# Fitting a minibinder to THEP1

How can a small helical protein cover exposed aromatic rings while also accommodating the charged groups around them? That is the problem at this site on nucleoside-triphosphatase THEP1 from Natranaerobius thermophilus, where phenylalanines, histidines and a tyrosine lie among lysines and acidic residues.

Target sequence: MTESNILLTGKPGIGKTTVIKRTVELLSCSSTGFYTREIKRGDPRVGFEIISLQTGERLPLAHTDFTTAEDRVGKYGVKAENLLGFLKEINEAMTSNKPQCLVIDEIGKMEFFTPGFHETVDKAFQSSYPLLATIMKKSHKFCDYLKNRGDTDVIEVTENNRDDLPEKLAKRIEEQL

Starting minibinder, 74 residues: MSKRERLIALLEKMEKGELKKPYEFFSAYSLAENLSETEEYPEGGRKAKDYLNKQDPDVKMSSEMYDAIVRLLQ

Computed backbone of the complex, before any changes:
């Protein structure tokens, strides 16, 4: 197997997280990691939260109300410490002997503030576990390194393929286990 | 524990050939990028980012470049 890592790209709002969640629902094995969700106050998006696939724990990662945060992306302050426990879950999974899929949604600038993020992601990509992740579309030195790995399949999510991807991805992931 | 202190520690590892590759290289790049966007050490952050942008994870930083960047982070 030369492509054990699956990276989903695509324009904002195309449904990358939905593809992740639907794929995970189809897997018979455990899934370890996290996904992100918008925080809305009425219509406008005011932030992002991270949600553990194993525990359902939710913490805000970024929010317009974090006005004193040192770490910022655009209008959002970032609480980098809130991602630490989710990275710990992934790190611990990589030392287990359980068949499982690692999930990282998203590899992007908000997550880069968290100490240990680059290490956890790099180790996950090098591991023997299937990895399903989303990655920001914008060019970045770390993201380009990941996208250019020979063991990594980069898939652009589009309106034309997003409904079909979950079954195809789940089949590929199951075959690696 | 500050971003400045973390970047300097990583740059020292690059100068000594002790960097844990590749992830510490990318950690340093991200820290430099972040610092270049702040008001405290924007010149040091930018110089580190511009330098690292031209390197790969196998980089061994010269003592002269290390000193030049660290001076801007003091």
């Amino acid at each position: 197997m030369t492509e054990s890592n699956i990276l989903l790209t695509g324009k904002p709002g195309i449904g990358k997280t939905t593809v992740i969640k639907r794929t995970v629902e189809l897997l018979s094995c455990s899934s370890t990691g996290f996904y992100t969700r918008e925080i809305k106050r009425g219509d406008p998006r005011v932030g992002f939260e991270i949600i553990s696939l194993q525990t359902g724990e939710r913490l805000p990662l970024a929010h317009t109300d974090f006005t004193t945060a040192e770490d910022r992306v655009g209008k959002y302050g970032v609480k980098a410490e809130n991602l630490l426990g989710f990275l710990k879950e992934i790190n611990e999974a990589m030392t287990s002997n359980k068949p499982q899929c690692l999930v990282i949604d998203e590899i992007g600038k908000m997550e880069f503030f968290t100490p240990g993020f680059h290490e956890t992601v790099d180790k996950a990509f090098q591991s023997s576990y299937p990895l399903l992740a989303t990655i920001m579309k914008k060019s970045h030195k770390f993201c380009d390194y990941l996208k250019n790995r020979g063991d990594t399949d980069v898939i652009e999510v589009t309106e034309n393929n997003r409904d079909d991807l979950p079954e195809k991805l789940a089949k590929r992931i199951e075959e690696q286990l | 524990m500050s971003k400045r202190e973390r970047l300097i520690a990583l740059l020292e590892k690059m100068e000594k050939g002790e960097l844990k590759k590749p992830y510490e290289f990318f950690s340093a790049y991200s820290l430099a990028e972040n610092l270049s966007e702040t008001e405290e050490y924007p010149e040091g952050g930018r110089k580190a980012k511009d330098y690292l942008n031209k390197q790969d994870p196998d980089v061994k930083m010269s003592s002269e470049m290390y000193d030049a960047i660290v001076r801007l982070l003091q």

The binder's second helix supplies most of the starting interface, with help from helix 1, helix 3 and a loop. All structures and outcomes here come from computation, and none from experiment. Each variant is built on the best design so far, the incumbent, and compared with it.

## F26→Y

Q: What does adding a hydroxyl to this helix 2 ring do?

A: F26→Y scores slightly above the starting design and becomes the incumbent. Both rings lie against target K141, F142 and Y145, so the contacts do not explain the gain.

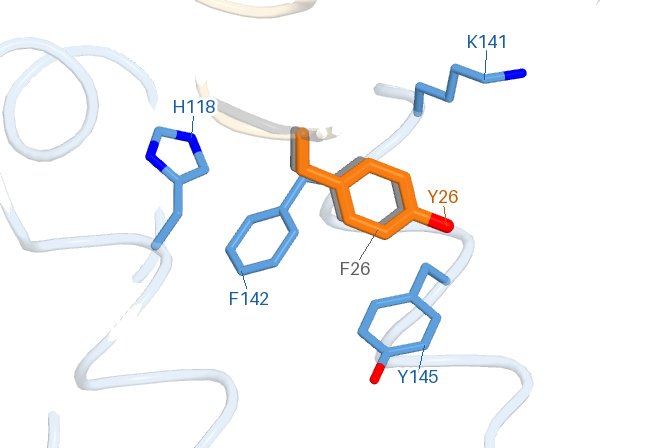
F26→Y beside target H118, K141, F142 and Y145, with the old side chain gray, the new one orange and target residues blue. The close-ups each come from a single predicted structure, whose polar contacts are dashed; the text counts only contacts that most of the models share.

## S30→I

Q: How does isoleucine fare in the middle of helix 2?

A: S30→I scores far below the incumbent and is dropped. Serine hydrogen-bonds to target H118, whereas the variant cannot be placed reliably on the target. Losing the hydroxyl, adding branched bulk, or both may be responsible.

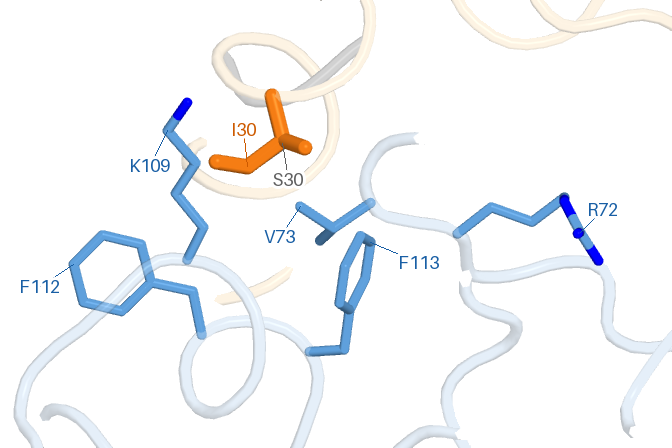
S30→I, with the old binder overlaid on the new pose near target R72, V73, K109, F112 and F113.

## S27→A

Q: Does removing this helix 2 hydroxyl matter?

A: S27→A scores about level with the incumbent, so serine stays. Alanine rests against target H118, which serine only grazes. Elsewhere, binder Y23 gains a hydrogen bond to target E119, while binder P22 leaves target D122.

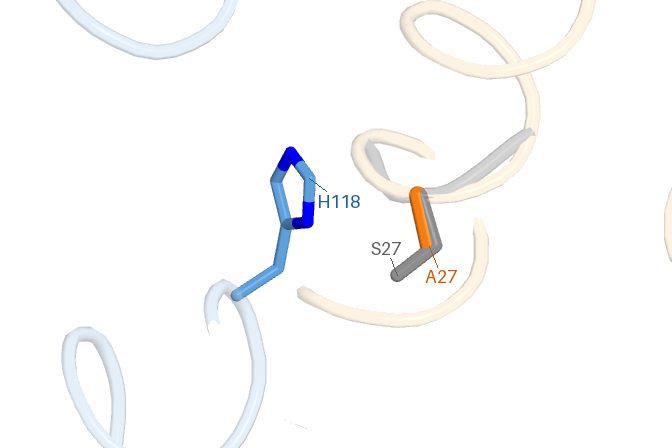
S27→A beside target H118.

## K3→A/E33→D/P42→G

Q: What follows from one change in each of helices 1, 2 and 3?

A: K3→A/E33→D/P42→G is predicted to improve binding, and all three changes carry forward. K3 touched target E70 and formed a salt bridge with D71; A3 makes a backbone hydrogen bond with D71 and meets target F113. The shorter D33 trades a hydrogen bond to target H140 for packing and pairs with target K109. Position 42 has no lasting contact either way.

Binder S2 and R4 also reach target E70, and binder R6 bonds to the F113 backbone. Helix 1 may be settling more snugly, but no single change can take the credit.

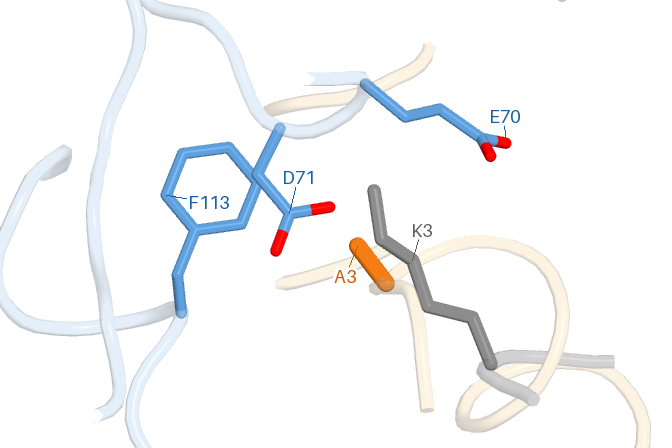
K3→A beside target E70, D71 and F113.

## N53→Q

Q: What does a longer amide do in helix 3?

A: N53→Q scores slightly above the incumbent and replaces it. Both residues make a backbone hydrogen bond with target K141, leaving the small advantage unexplained.

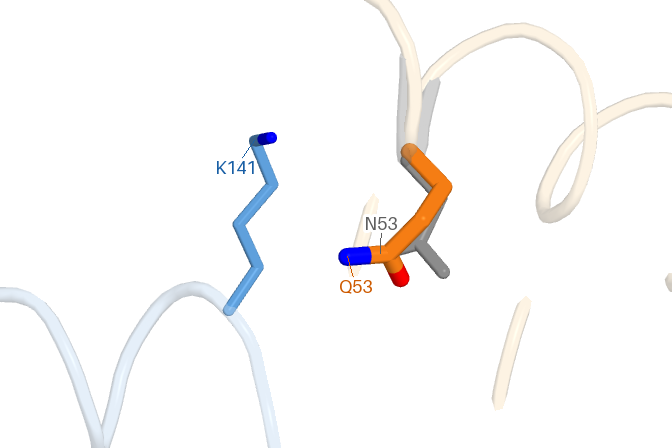
N53→Q beside target K141.

## L52→E

Q: What if the neighbouring leucine becomes an acid?

A: L52→E is predicted to impair binding greatly and is discarded. Leucine only brushes target K141, and glutamate finds no stable partner. Binder S2, A3 and R4 lose contacts with target E70 and D71, while binder E40 and Y41 engage target R72 and E70. Such distant effects suggest that leucine supports the binder's shape or orientation.

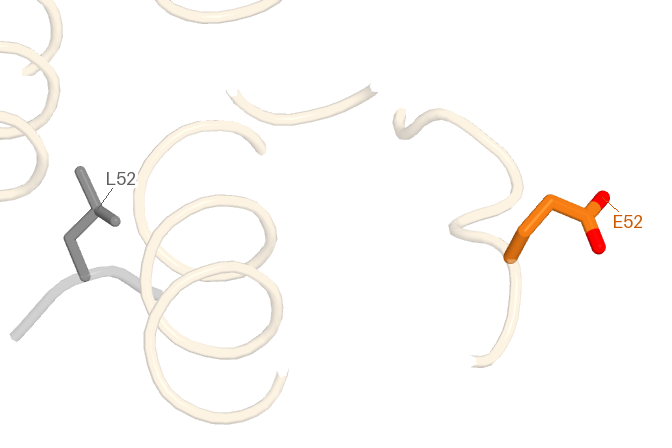
L52→E, with the old binder overlaid on the new pose and no target residue near enough to draw.

## Y26→F/S27→E/N34→Q

Q: How do these helix 2 changes work together?

A: Y26→F/S27→E/N34→Q roughly ties the incumbent and is not kept. F26 retains the ring's partners, and E27 still touches target H118. Q34 keeps target F113 and the bond to the K109 backbone, but loses asparagine's other K109 contacts. Binder S2 and A3 lose contacts too, with no evident net cost.

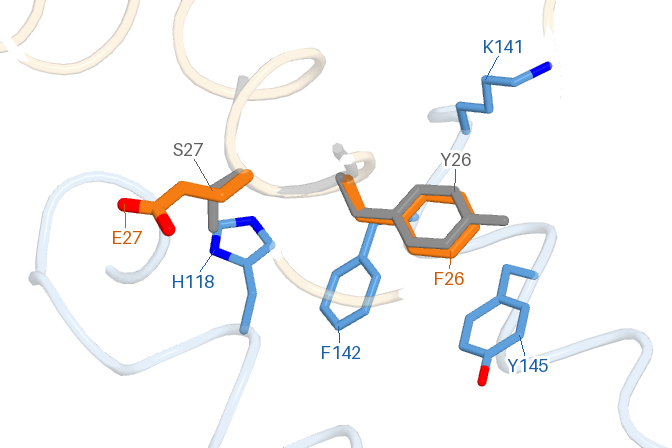
Y26→F/S27→E beside target H118, K141, F142 and Y145.

## D33→E

Q: Does the length of this helix 2 acid matter?

A: D33→E leaves predicted binding essentially unchanged, and aspartate stays. Glutamate keeps the salt bridge to target K109, adds one to K138 and hydrogen-bonds to H140. Either acid apparently serves, and extra contacts need not mean a better design.

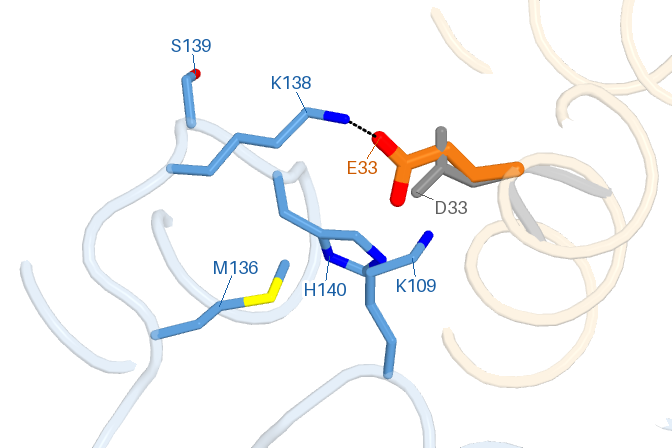
D33→E beside target K109, M136, K138, S139 and H140.

## A3→N

Q: What does an amide do near the start of helix 1?

A: A3→N scores on a par with the incumbent and is not adopted. Asparagine hydrogen-bonds to target D71 but lacks alanine's contact with F113, and binder S2 and R4 release target E70. Those contacts seem dispensable here.

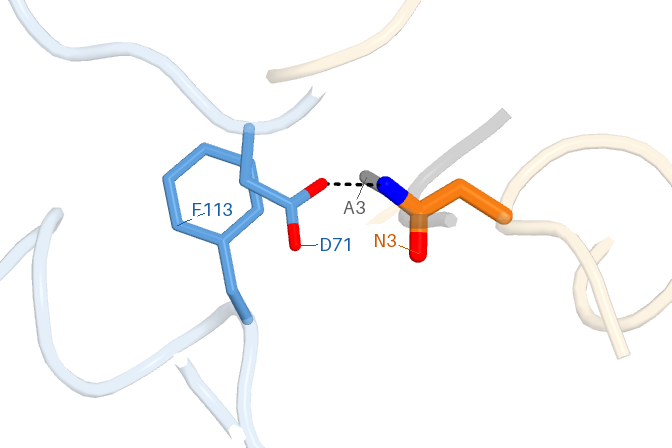
A3→N beside target D71 and F113.

## S30→L/E37→I/Q55→D

Q: What comes of two hydrophobic residues in helix 2 and an acid in the loop?

A: S30→L/E37→I/Q55→D scores far below the incumbent, which stands. No dependable bound arrangement emerges. Previously, S30 hydrogen-bonded to target H118 and H140, E37 paired with target K109 and K138, and Q55 made a backbone bond with target K141. The S30→I result makes position 30 a suspect, though the other changes may contribute.

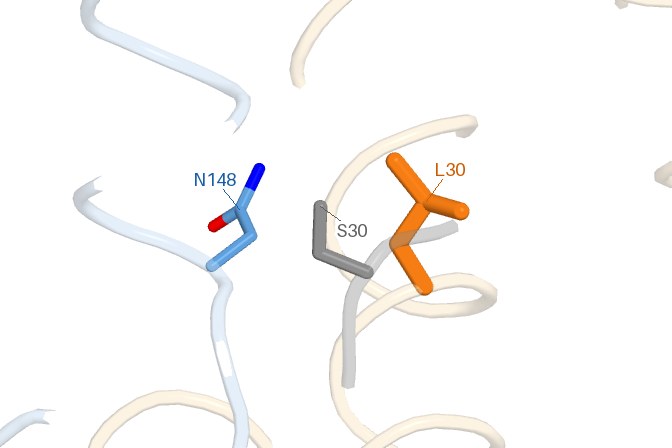
S30→L, with the old binder overlaid on the new pose near target N148.

## Y29→Q/N34→Y/Q55→Y

Q: What happens when tyrosines and amides are exchanged across helix 2 and the loop?

A: Y29→Q/N34→Y/Q55→Y is predicted to impair binding severely and is dropped. Its placement on the target is uncertain. In the incumbent, Y29 covers target H140 and K141, N34 bonds to target K109 beside F113, and Q55 has its backbone bond with K141. Removing one ring may cost packing and adding others may cause crowding, but these effects cannot be separated.

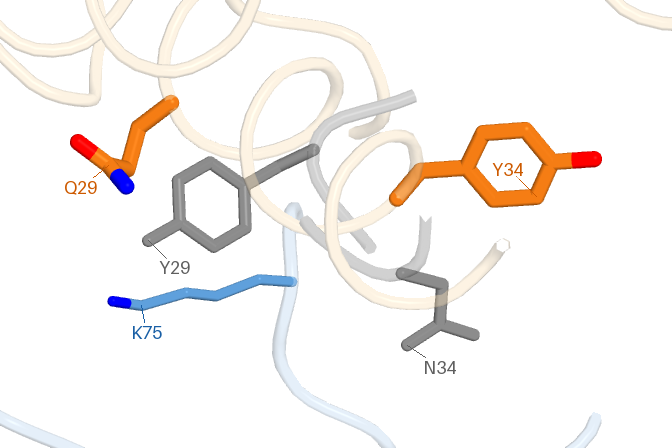
Y29→Q/N34→Y, with the old binder overlaid on the new pose near target K75.

## S27→A

Q: How does this change fare on the present incumbent?

A: S27→A now scores slightly above it and is kept. Both residues touch target H118, so the contacts offer no explanation. Alanine's preference for helices may help, although the earlier tie suggests a marginal or context-dependent benefit.

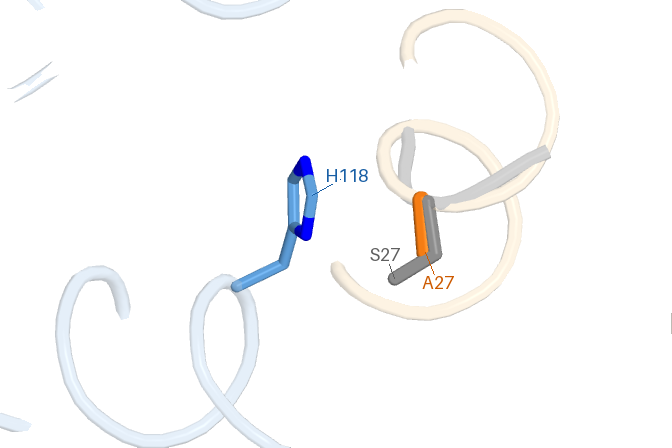
S27→A next to target H118.

## R6→T/Y23→H/F25→Y

Q: What if a helix 1 arginine shortens while two helix 2 rings change?

A: R6→T/Y23→H/F25→Y scores below the incumbent and is set aside. T6 loses arginine's bond to the target F113 backbone and its contact with P115. H23 still meets target H118 and E119, and Y25 adds a hydrogen bond to target K141. Losing arginine is a plausible cause, but it is not tested alone.

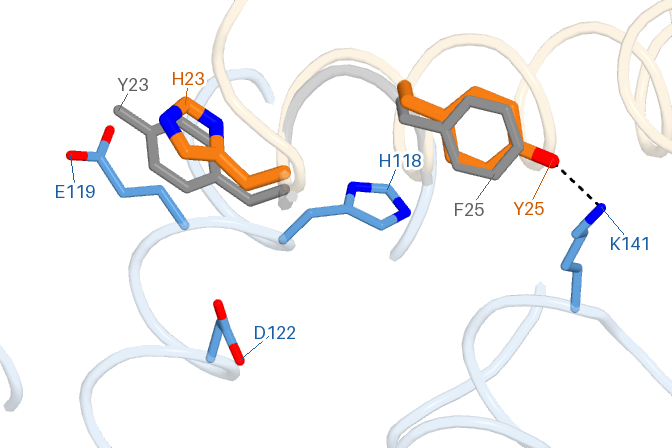
Y23→H/F25→Y beside target H118, E119, D122 and K141.

## D33→Q

Q: How does a neutral amide compare with the acid at binder position 33?

A: D33→Q is predicted to impair binding slightly, so aspartate remains. Glutamine still touches target H140 but cannot form the salt bridge to K109, and binder N34 loses some of its hold on that lysine. Since the similarly sized glutamate is tolerated, charge probably makes the difference.

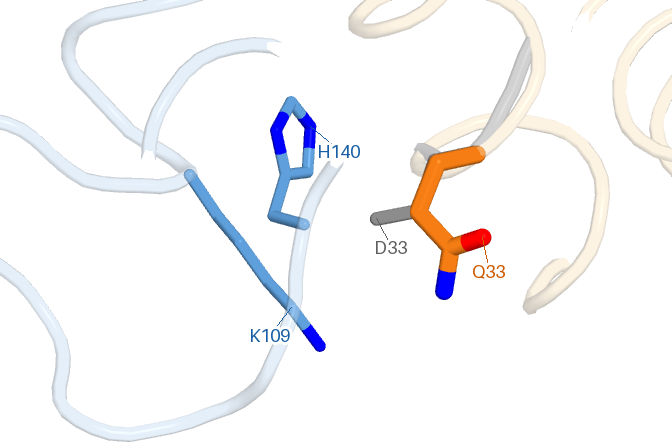
D33→Q beside target K109 and H140.

## A3→N/Y26→F/A27→S

Q: What results from combining asparagine in helix 1 with two reversions in helix 2?

A: A3→N/Y26→F/A27→S scores below the incumbent and is discarded. N3 bonds to target D71 but gives up F113, F26 keeps the same partners, and S27 hydrogen-bonds to target H118. Binder R6 and S30 lose packing against target P115 and H118, respectively. Each position matters little alone in these swaps, so small costs may be accumulating.

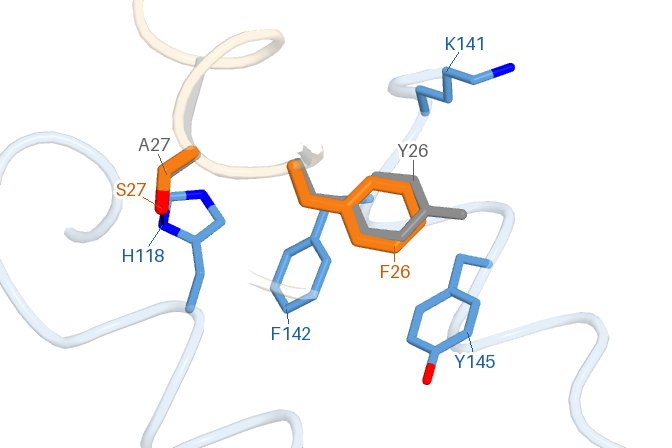
Y26→F/A27→S beside target H118, K141, F142 and Y145.

## Y26→F

Q: What does restoring phenylalanine do on its own?

A: Y26→F scores about the same as the incumbent, and tyrosine stays. Either ring sits against target K141, F142 and Y145. Together with the slight gain from F26→Y, this suggests that the hydroxyl contributes little.

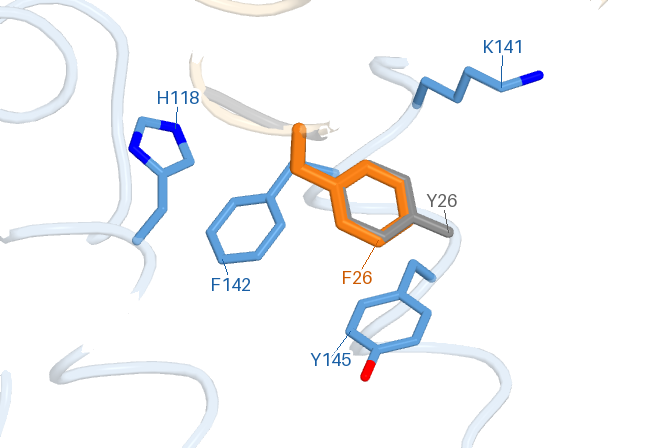
Y26→F beside target H118, K141, F142 and Y145.

## Y26→F/A27→V/N34→Q

Q: What if valine and a longer amide accompany that phenylalanine?

A: Y26→F/A27→V/N34→Q scores far below the incumbent and is dropped. F26 keeps its partners and V27 still meets target H118, while Q34 loses some contact with target K109 and binder S2 and A3 disengage. The earlier variant with E27 has similar losses yet ties, so contacts alone do not explain this. Valine's branching may suit the helix poorly, although the two variants face slightly different incumbents.

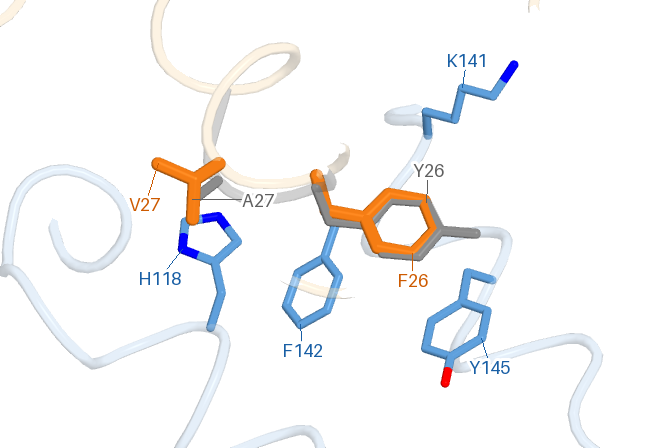
Y26→F/A27→V beside target H118, K141, F142 and Y145.

## P22→N

Q: Does the proline early in helix 2 matter?

A: P22→N makes no appreciable difference to predicted binding, and proline stays. Contact with target D122 disappears, while binder Y23 and L52 gain hydrogen bonds with target E119 and K141, respectively. The proline contact appears replaceable.

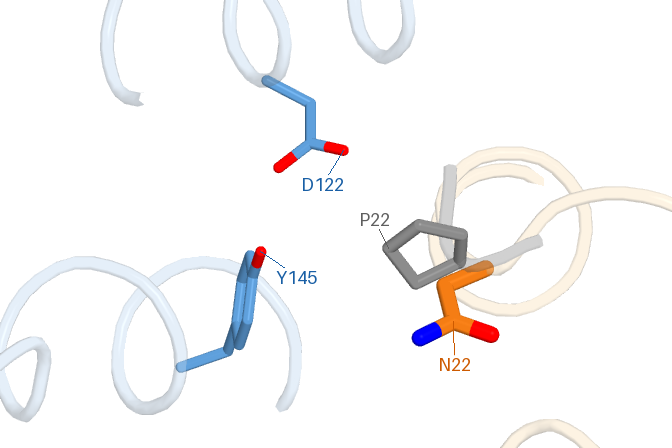
P22→N beside target D122 and Y145.

## The best design: K3→A/F26→Y/S27→A/E33→D/P42→G/N53→Q

With these changes, the design scores far above the start, and its interface is predicted with confidence.

Final sequence: MSARERLIALLEKMEKGELKKPYEFYAAYSLADNLSETEEYGEGGRKAKDYLQKQDPDVKMSSEMYDAIVRLLQ

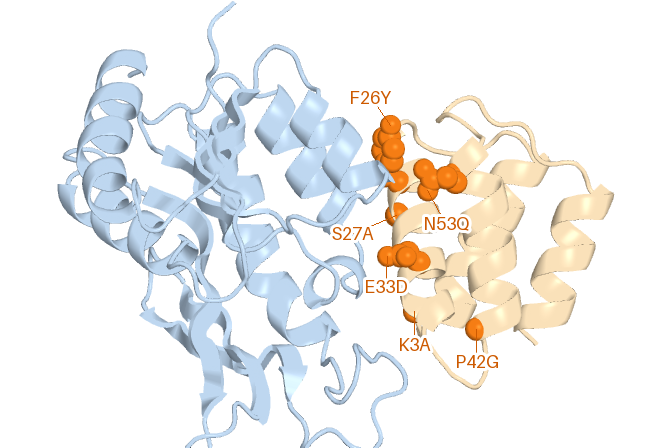
The whole final complex, with the target pale blue, the binder pale orange and side chains that differ from the start as orange spheres.

## What this target wants

The predictions favor an interface carried by binder helix 2. Its rings at 23, 25, 26 and 29 cover target H118, H140, K141, F142 and Y145, with either tyrosine or phenylalanine serving at 26. Serine at 30 bonds to both target histidines, and alanine has a slight edge at 27. Target K109 is met by an acid of either length at 33, asparagine at 34 and glutamate at 37. Arginine at 6 adds a hold near target F113, although the evidence for positions 6, 23, 25, 29, 34 and 37 comes only from combined changes.

The predictions argue most directly against hydrophobic bulk at binder position 30 and glutamate at 52, and mildly against neutralizing 33. Valine at 27 and tyrosine at 34 also warrant caution, though neither is tested alone.